Designing a minibinder against a Desulfuromonadales flagellin N-methylase

The starting design was a 74-residue minibinder that met its target, a flagellin N-methylase from Desulfuromonadales, through its first helix, the following loop and its fourth strand. All structures were computed, and the effect of each edit on binding was likewise calculated rather than measured.

Target sequence: MEDRQIWRRAKEAAEANYDRLSPATRARLDCLLELIMGLKEELFQLSSAAGSAHICRECGGRCCLNGKYHVSVLDLVAYRSAGVAPVMPDFDKAPLCPYGGAEGCLMPPRFRSLTCLIFNCELVDDRMEPCSRDRFNVCERELRGAVAMADDLLACRAGRALMLSCDG

Starting binder sequence: GPGEKAKLRLILIKDGKSRAVDVEVQVTEEGSVRILKSSDKNLRLTRAQRKYIALMLEMFAGVEDPIIPLAINN

In silico complex, binder last:
């Protein structure tokens, strides 16, 4: 099956799962996703302060080699929760990340893939100041806890890759 | 999940060249991996690389023997 068709089917399934939630469960998930979005923005700011945008531009985005698998079910559900159309992947860019553009990742930080925000390559990690690294670790721990709660509300492994979510 | 073991193939990419290393890893409580076995005895992975492998194992839940490309720096 072509990647575009897999993505479309997985997107529709994730949105349907969100839409079928009871109003009470959906409200709880929406609040949790607002917390997640704020944590994502903070993680982004911490990596940016260590120079991630410049470093990634110079390396050509090599750590994005698995980019088509970096968007999780939960990352997609966040767009639906906020009433925002998801960024469309361009799979013709392979082996480059389908969510990459001329100025970097097309996903706004609050919707950006959790995997991409948690991961810092050694070039970025080595430049992160100790206090910023401590704050990053706290934010990551809180974000992982929030994702685990989202799994319970969605009754699924919401952190798994969207592109693999319809196979099992 | 922490404590779980996985077999996987790493495709190490440096300066436009790639090589494969087969590893068995164990997921740690800290969301990283420790290397249990490696087809390359001199394999050295950074903290960031081990964390990335753990993240990709979560993303690839249900995939047996996943293949993970990994860019390595000088």
């Amino acid at each position: 099956m072509e990647d575009r068709q897999i993505w479309r089917r997985a997107k529709e399934a994730a949105e349907a799962n969100y839409d079928r939630l009871s109003p009470a469960t959906r409200a709880r998930l929406d609040c949790l996703l607002e917390l997640i979005m704020g944590l994502k923005e903070e993680l982004f700011q911490l990596s940016s302060a260590a120079g991630s945008a410049h470093i990634c531009r110079e390396c050509g985005g090599r750590c994005c080699l698995n980019g088509k698998y970096h968007v999780s079910v939960l990352d997609l559900v966040a767009y639906r929760s906020a009433g925002v159309a998801p960024v469309m992947p361009d799979f013709d860019k392979a082996p480059l990340c389908p969510y990459g553009g001329a100025e970097g990742c097309l996903m706004p930080p609050r919707f950006r893939s959790l995997t991409c925000l948690i991961f810092n390559c050694e070039l970025v990690d080595d430049r992160m100041e100790p206090c910023s690294r401590d704050r990053f670790n706290v934010c990551e721990r809180e974000l992982r806890g929030a994702v685990a709660m989202a799994d319970d509300l969605l009754a699924c492994r919401a952190g798994r890759a969207l592109m693999l979510s319809c196979d099992g | 999940g922490p404590g779980e073991k996985a077999k996987l193939r790493l495709i190490l990419i440096k300066d436009g060249k790639s090589r494969a290393v087969d590893v068995e890893v164990q997921v740690t409580e800290e969301g990283s991996v420790r290397i249990l076995k490696s087809s390359d005895k001199n394999l050295r992975l950074t903290r960031a690389q081990r964390k990335y492998i753990a993240l990709m194992l979560e993303m690839f839940a249900g995939v047996e023997d996943p293949i993970i490309p990994l860019a390595i720096n000088n």

On the binder's helix, A48, Y52, L55 and M56 covered a surface that included target H70, F119 and C121, while R47, K51 and E58 formed salt bridges with target D125, E140 and R144, respectively. The loop placed M59 against target A161 and F60 against target Y69 and L164. The strand lay beside target R62 and N66. Each candidate was made from, and compared with, the best design so far, called the incumbent.

1. The helix edits A48E/Y52G were predicted to diminish binding greatly. A48 had rested against target C121 and E122, and Y52 had hydrogen-bonded to target N66 and H70 while touching F119. The candidate could not be placed reliably on the target. Either a carboxylate near target E122 or the loss of the tyrosine ring could have been responsible.

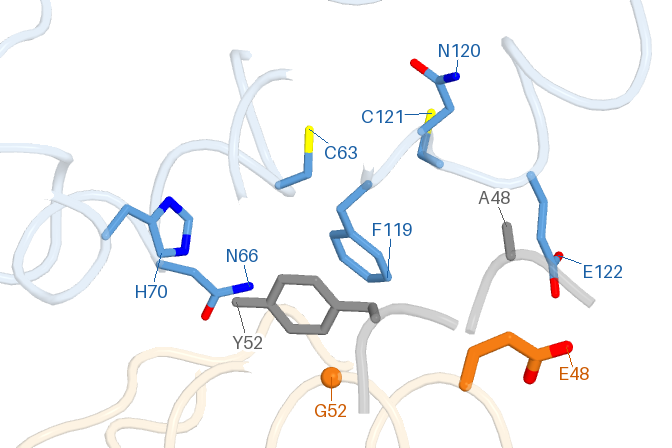
Binder edits Y52G and A48E near target N66, H70, F119 and E122, with old side chains in gray, new ones in orange and target residues in blue. These views use one predicted model apiece and draw its polar contacts as dashes; the text counts only contacts that most of the models share.

2. With A48S/F60L, predicted affinity was essentially unchanged. On the helix, serine touched target F119 in place of C121 and E122. In the loop, leucine kept target Y69 but no longer reached L164. Both conservative replacements seemed tolerable, and the starting design remained the incumbent.

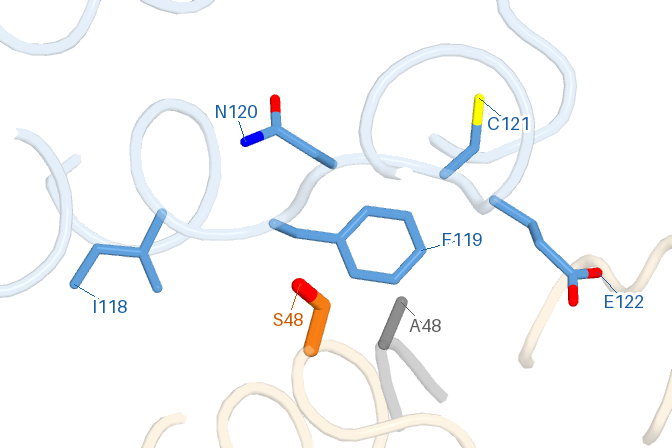
Binder edit A48S beside target F119, C121 and E122.

3. L55I/M59P was predicted to strengthen binding. Isoleucine met the same target residues as leucine: T115, I118 and F119. Proline gave up methionine's contacts with target H70 and S72 but preserved the contact and backbone hydrogen bond with A161. Elsewhere, binder E58 lost its salt bridge and lay near the like-charged target D151. Proline may have stiffened the loop, or isoleucine may have fitted more snugly. Both edits passed into the new incumbent.

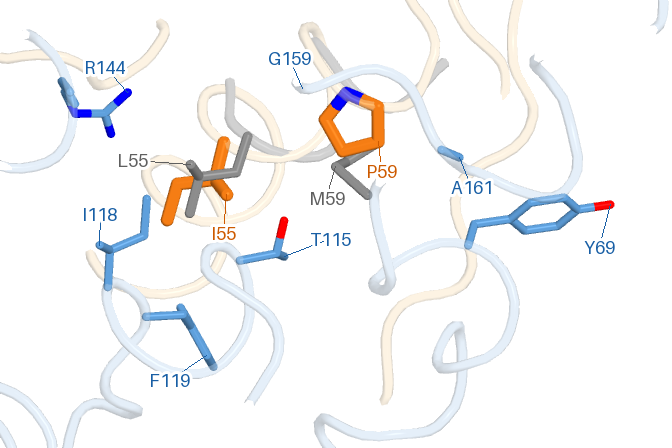
Binder edits M59P and L55I among target T115, I118, F119 and A161.

4. F60L/A71T left predicted binding about the same. Leucine again retained target Y69 and lost L164. On the strand, where alanine had touched target R62, threonine hydrogen-bonded to that residue's backbone. The exchange brought no net benefit and was not kept.

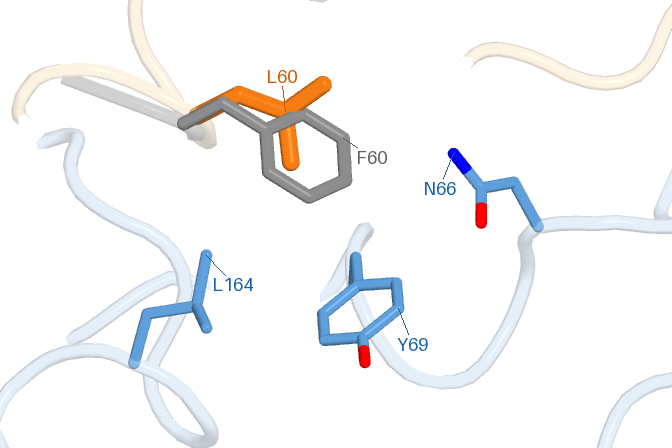
Binder edit F60L near target N66, Y69 and L164.

5. For Y52F/A71K, predicted affinity fell sharply. Phenylalanine still touched target F119 but lost both the hydrogen bond and the ring contact that tyrosine had made with H70. Lysine stayed against target R62, putting two positive side chains together. The missing hydroxyl and charge repulsion were both plausible causes.

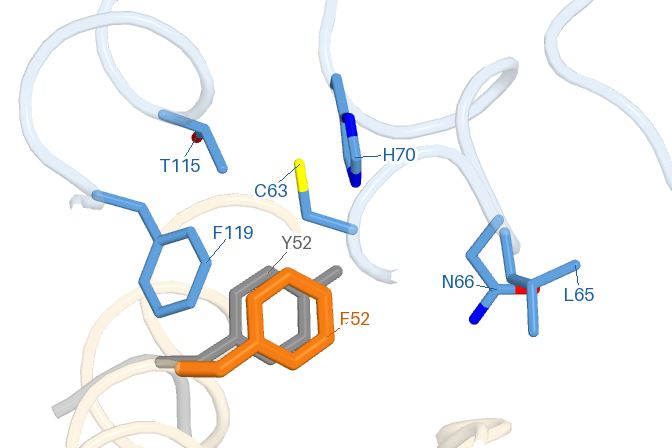
Binder edit Y52F near target N66, H70 and F119.

6. T46A/M56L made little difference to predicted binding. Alanine, just before the helix, lost threonine's hydrogen bond to target E122. Leucine only grazed target N66, H70 and T115, whereas methionine had lain against H70. Binder Y52 and P69 regained hydrogen bonds to target N66, perhaps compensating, and the incumbent stood.

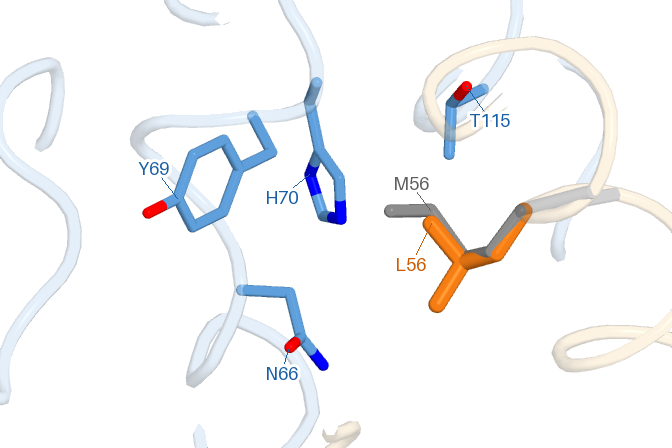
Binder edit M56L near target N66, H70 and T115.

7. A48L/I68K was far less likely to bind, by the model. In the incumbent, A48 nestled against target F119, C121 and E122, while I68 on the strand merely brushed target N66. No dependable binding arrangement emerged for the candidate. Leucine may have been too bulky for the alanine's niche, although lysine could also have disturbed the binder's strand.

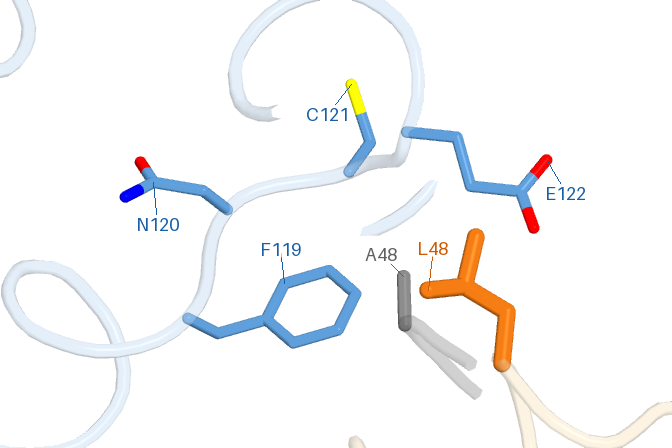
Binder edit A48L beside target F119, N120, C121 and E122.

8. The strand edits P69K/A71P were predicted to boost binding. Lysine kept proline's contact with target L65 and made a backbone hydrogen bond to N66, but formed no salt bridge. The new proline at 71 touched target L65 as well as R62. Binder Y52 also recovered its hydrogen bond to target N66. The pair appeared to seat the strand better, and this candidate became the incumbent.

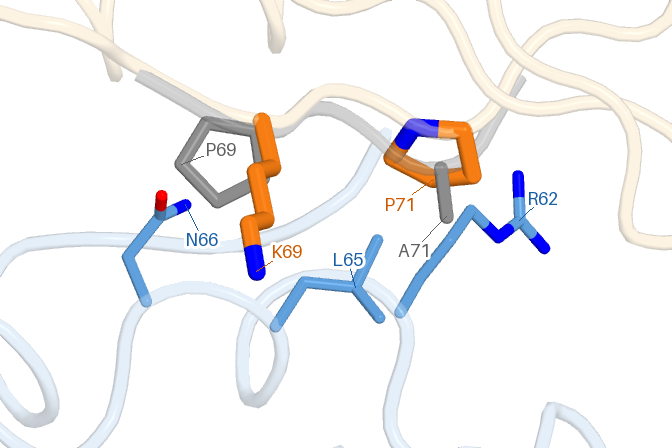
Binder edits P69K and A71P against target R62, L65 and N66.

9. Predicted binding was much weaker with E58N/F60R. At the end of the helix, asparagine escaped the repulsion from target D151 but lost G159 and found no lasting partner. Arginine touched target Y69 without L164. Because leucine had lost that same contact harmlessly, a charge on this hydrophobic patch, or the edit at 58, was a likelier explanation.

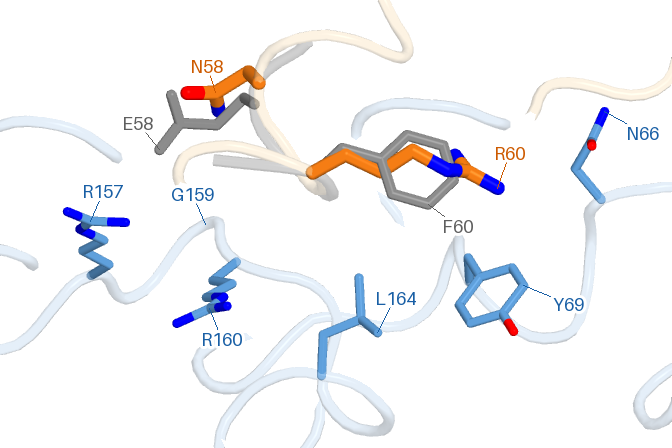
Binder edits F60R and E58N near target Y69, G159 and L164.

10. Predicted affinity held roughly level with K51A/P71E. Alanine removed the helix's salt bridge to target E140. Glutamate kept the contact with target R62, without a salt bridge, and lost L65. Neither lost interaction seemed essential, but neither edit was carried forward.

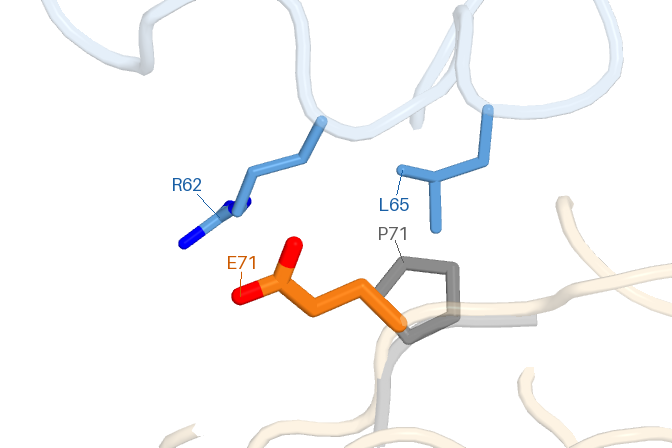
Binder edit P71E beside target R62 and L65.

11. The helix edits R47Y/I55Q were predicted to weaken binding severely. Arginine had formed salt bridges with target D125 and D126, whereas tyrosine only skimmed E122. Glutamine lost isoleucine's contact with target T115 and brought a polar amide against I118 and F119. Lost charge pairing and a poorer hydrophobic match may both have contributed.

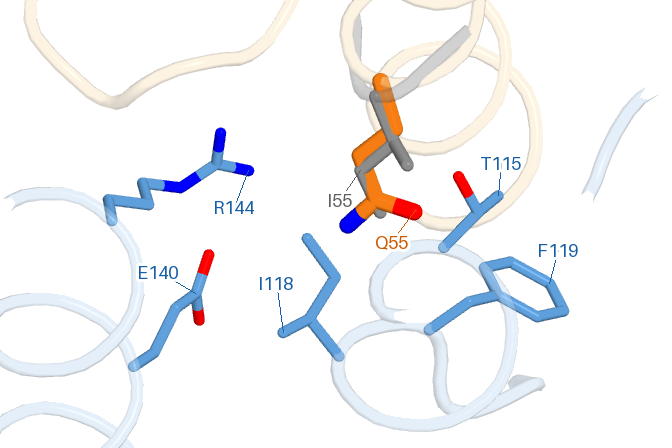
Binder edit I55Q near target T115, I118 and F119.

12. With the loop edits F60W/A61P, predicted affinity dropped steeply. Tryptophan left target Y69 and L164 for L114 and T115. Proline, which has no backbone NH, lost alanine's contact with target R157 and backbone hydrogen bond to R160. New backbone bonds joined W60 to target R160 and P61 to target A161, suggesting that the loop had shifted into a less favorable position.

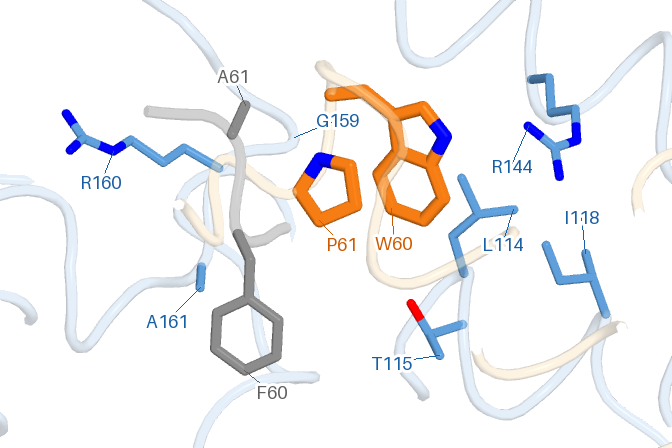
Binder edits F60W and A61P near target L114, T115, R160 and A161, with the old binder superimposed on the new pose.

13. F60Y/K69M was predicted to diminish binding. Tyrosine in the loop still met target Y69 and L164, and methionine on the strand preserved lysine's contact with target L65 and backbone bond to N66. These unchanged contacts did not explain the decline.

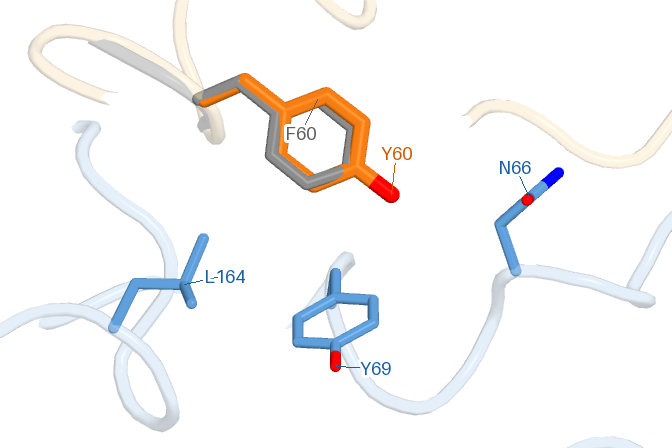
Binder edit F60Y beside target Y69 and L164.

14. A48N/K69H left the binder much less likely to bind, by the model. Asparagine stayed against target F119, C121 and E122 and hydrogen-bonded to the backbone of N120, while histidine reproduced lysine's contacts. However, binder R47 and K51 lost their salt bridges, although E58 regained one with target R144. The larger residue at 48 may have displaced the helix.

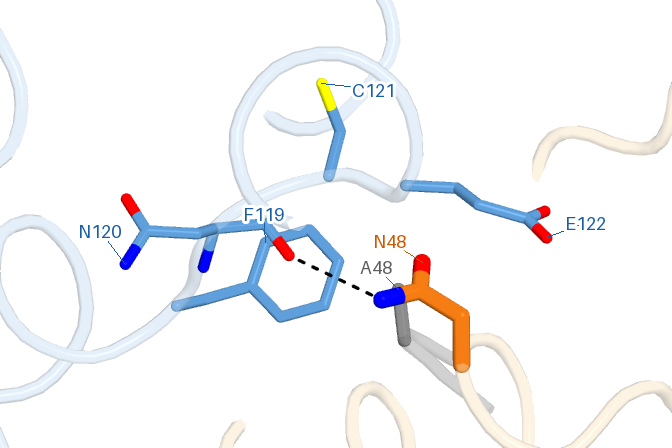
Binder edit A48N beside target F119, N120, C121 and E122.

15. For P59A/I68V, predicted binding was far weaker. Alanine kept the loop's backbone hydrogen bond to target A161 but lost proline's close packing there. Valine, like isoleucine, hardly reached target N66. Binder R47 also came near the like-charged target R133. A looser loop might explain the loss, though an effect of valine on the strand could not be excluded.

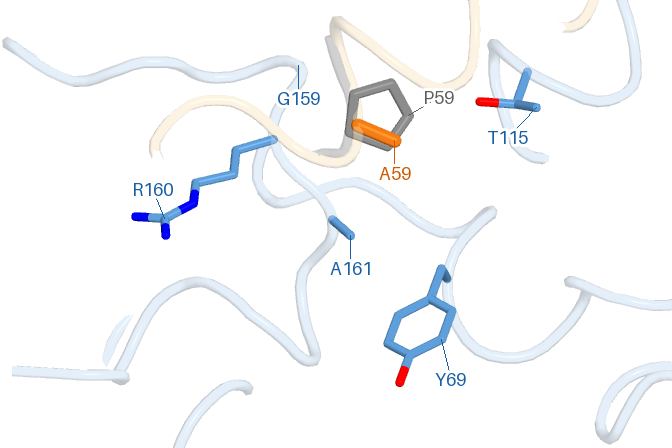
Binder edit P59A near target G159, R160 and A161.

The best design was candidate 8, which differed from the start by L55I/M59P/P69K/A71P. Its predicted binding was far stronger than that of the start, and its interface was modelled with confidence.

Final binder sequence: GPGEKAKLRLILIKDGKSRAVDVEVQVTEEGSVRILKSSDKNLRLTRAQRKYIAIMLEPFAGVEDPIIKLPINN

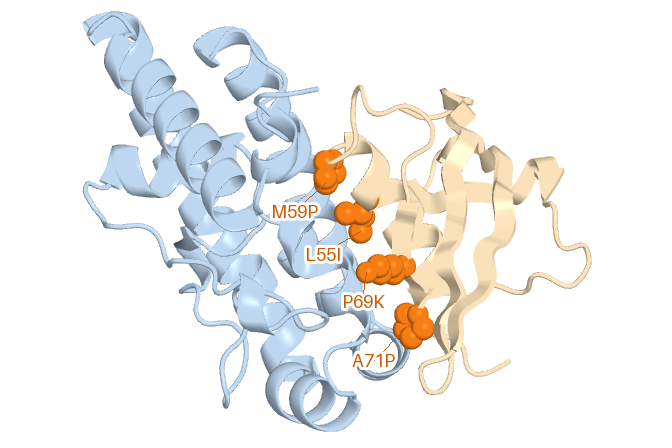
The final complex, with the target in pale blue, the binder in pale orange and side chains that differ from the start as orange spheres.

Because every candidate carried two edits, preferences at single positions remained inferences. On the binder's helix, the predictions favored arginine at 47 facing target D125 and D126, a small residue at 48 beside target C121, tyrosine at 52 bonding to target N66 and H70, and an aliphatic residue at 55 against target I118 and F119. In the loop, they favored proline at 59 against target A161, phenylalanine or leucine at 60 against target Y69, and retaining alanine at 61. On the strand, they favored lysine at 69 together with proline at 71 over target L65. Binder positions 46, 51 and 56 appeared more forgiving. The predictions argued against anything larger than serine at 48, removal of the hydroxyl at 52, a polar group at 55, a charged or larger side chain at 60, and lysine at 71 beside target R62.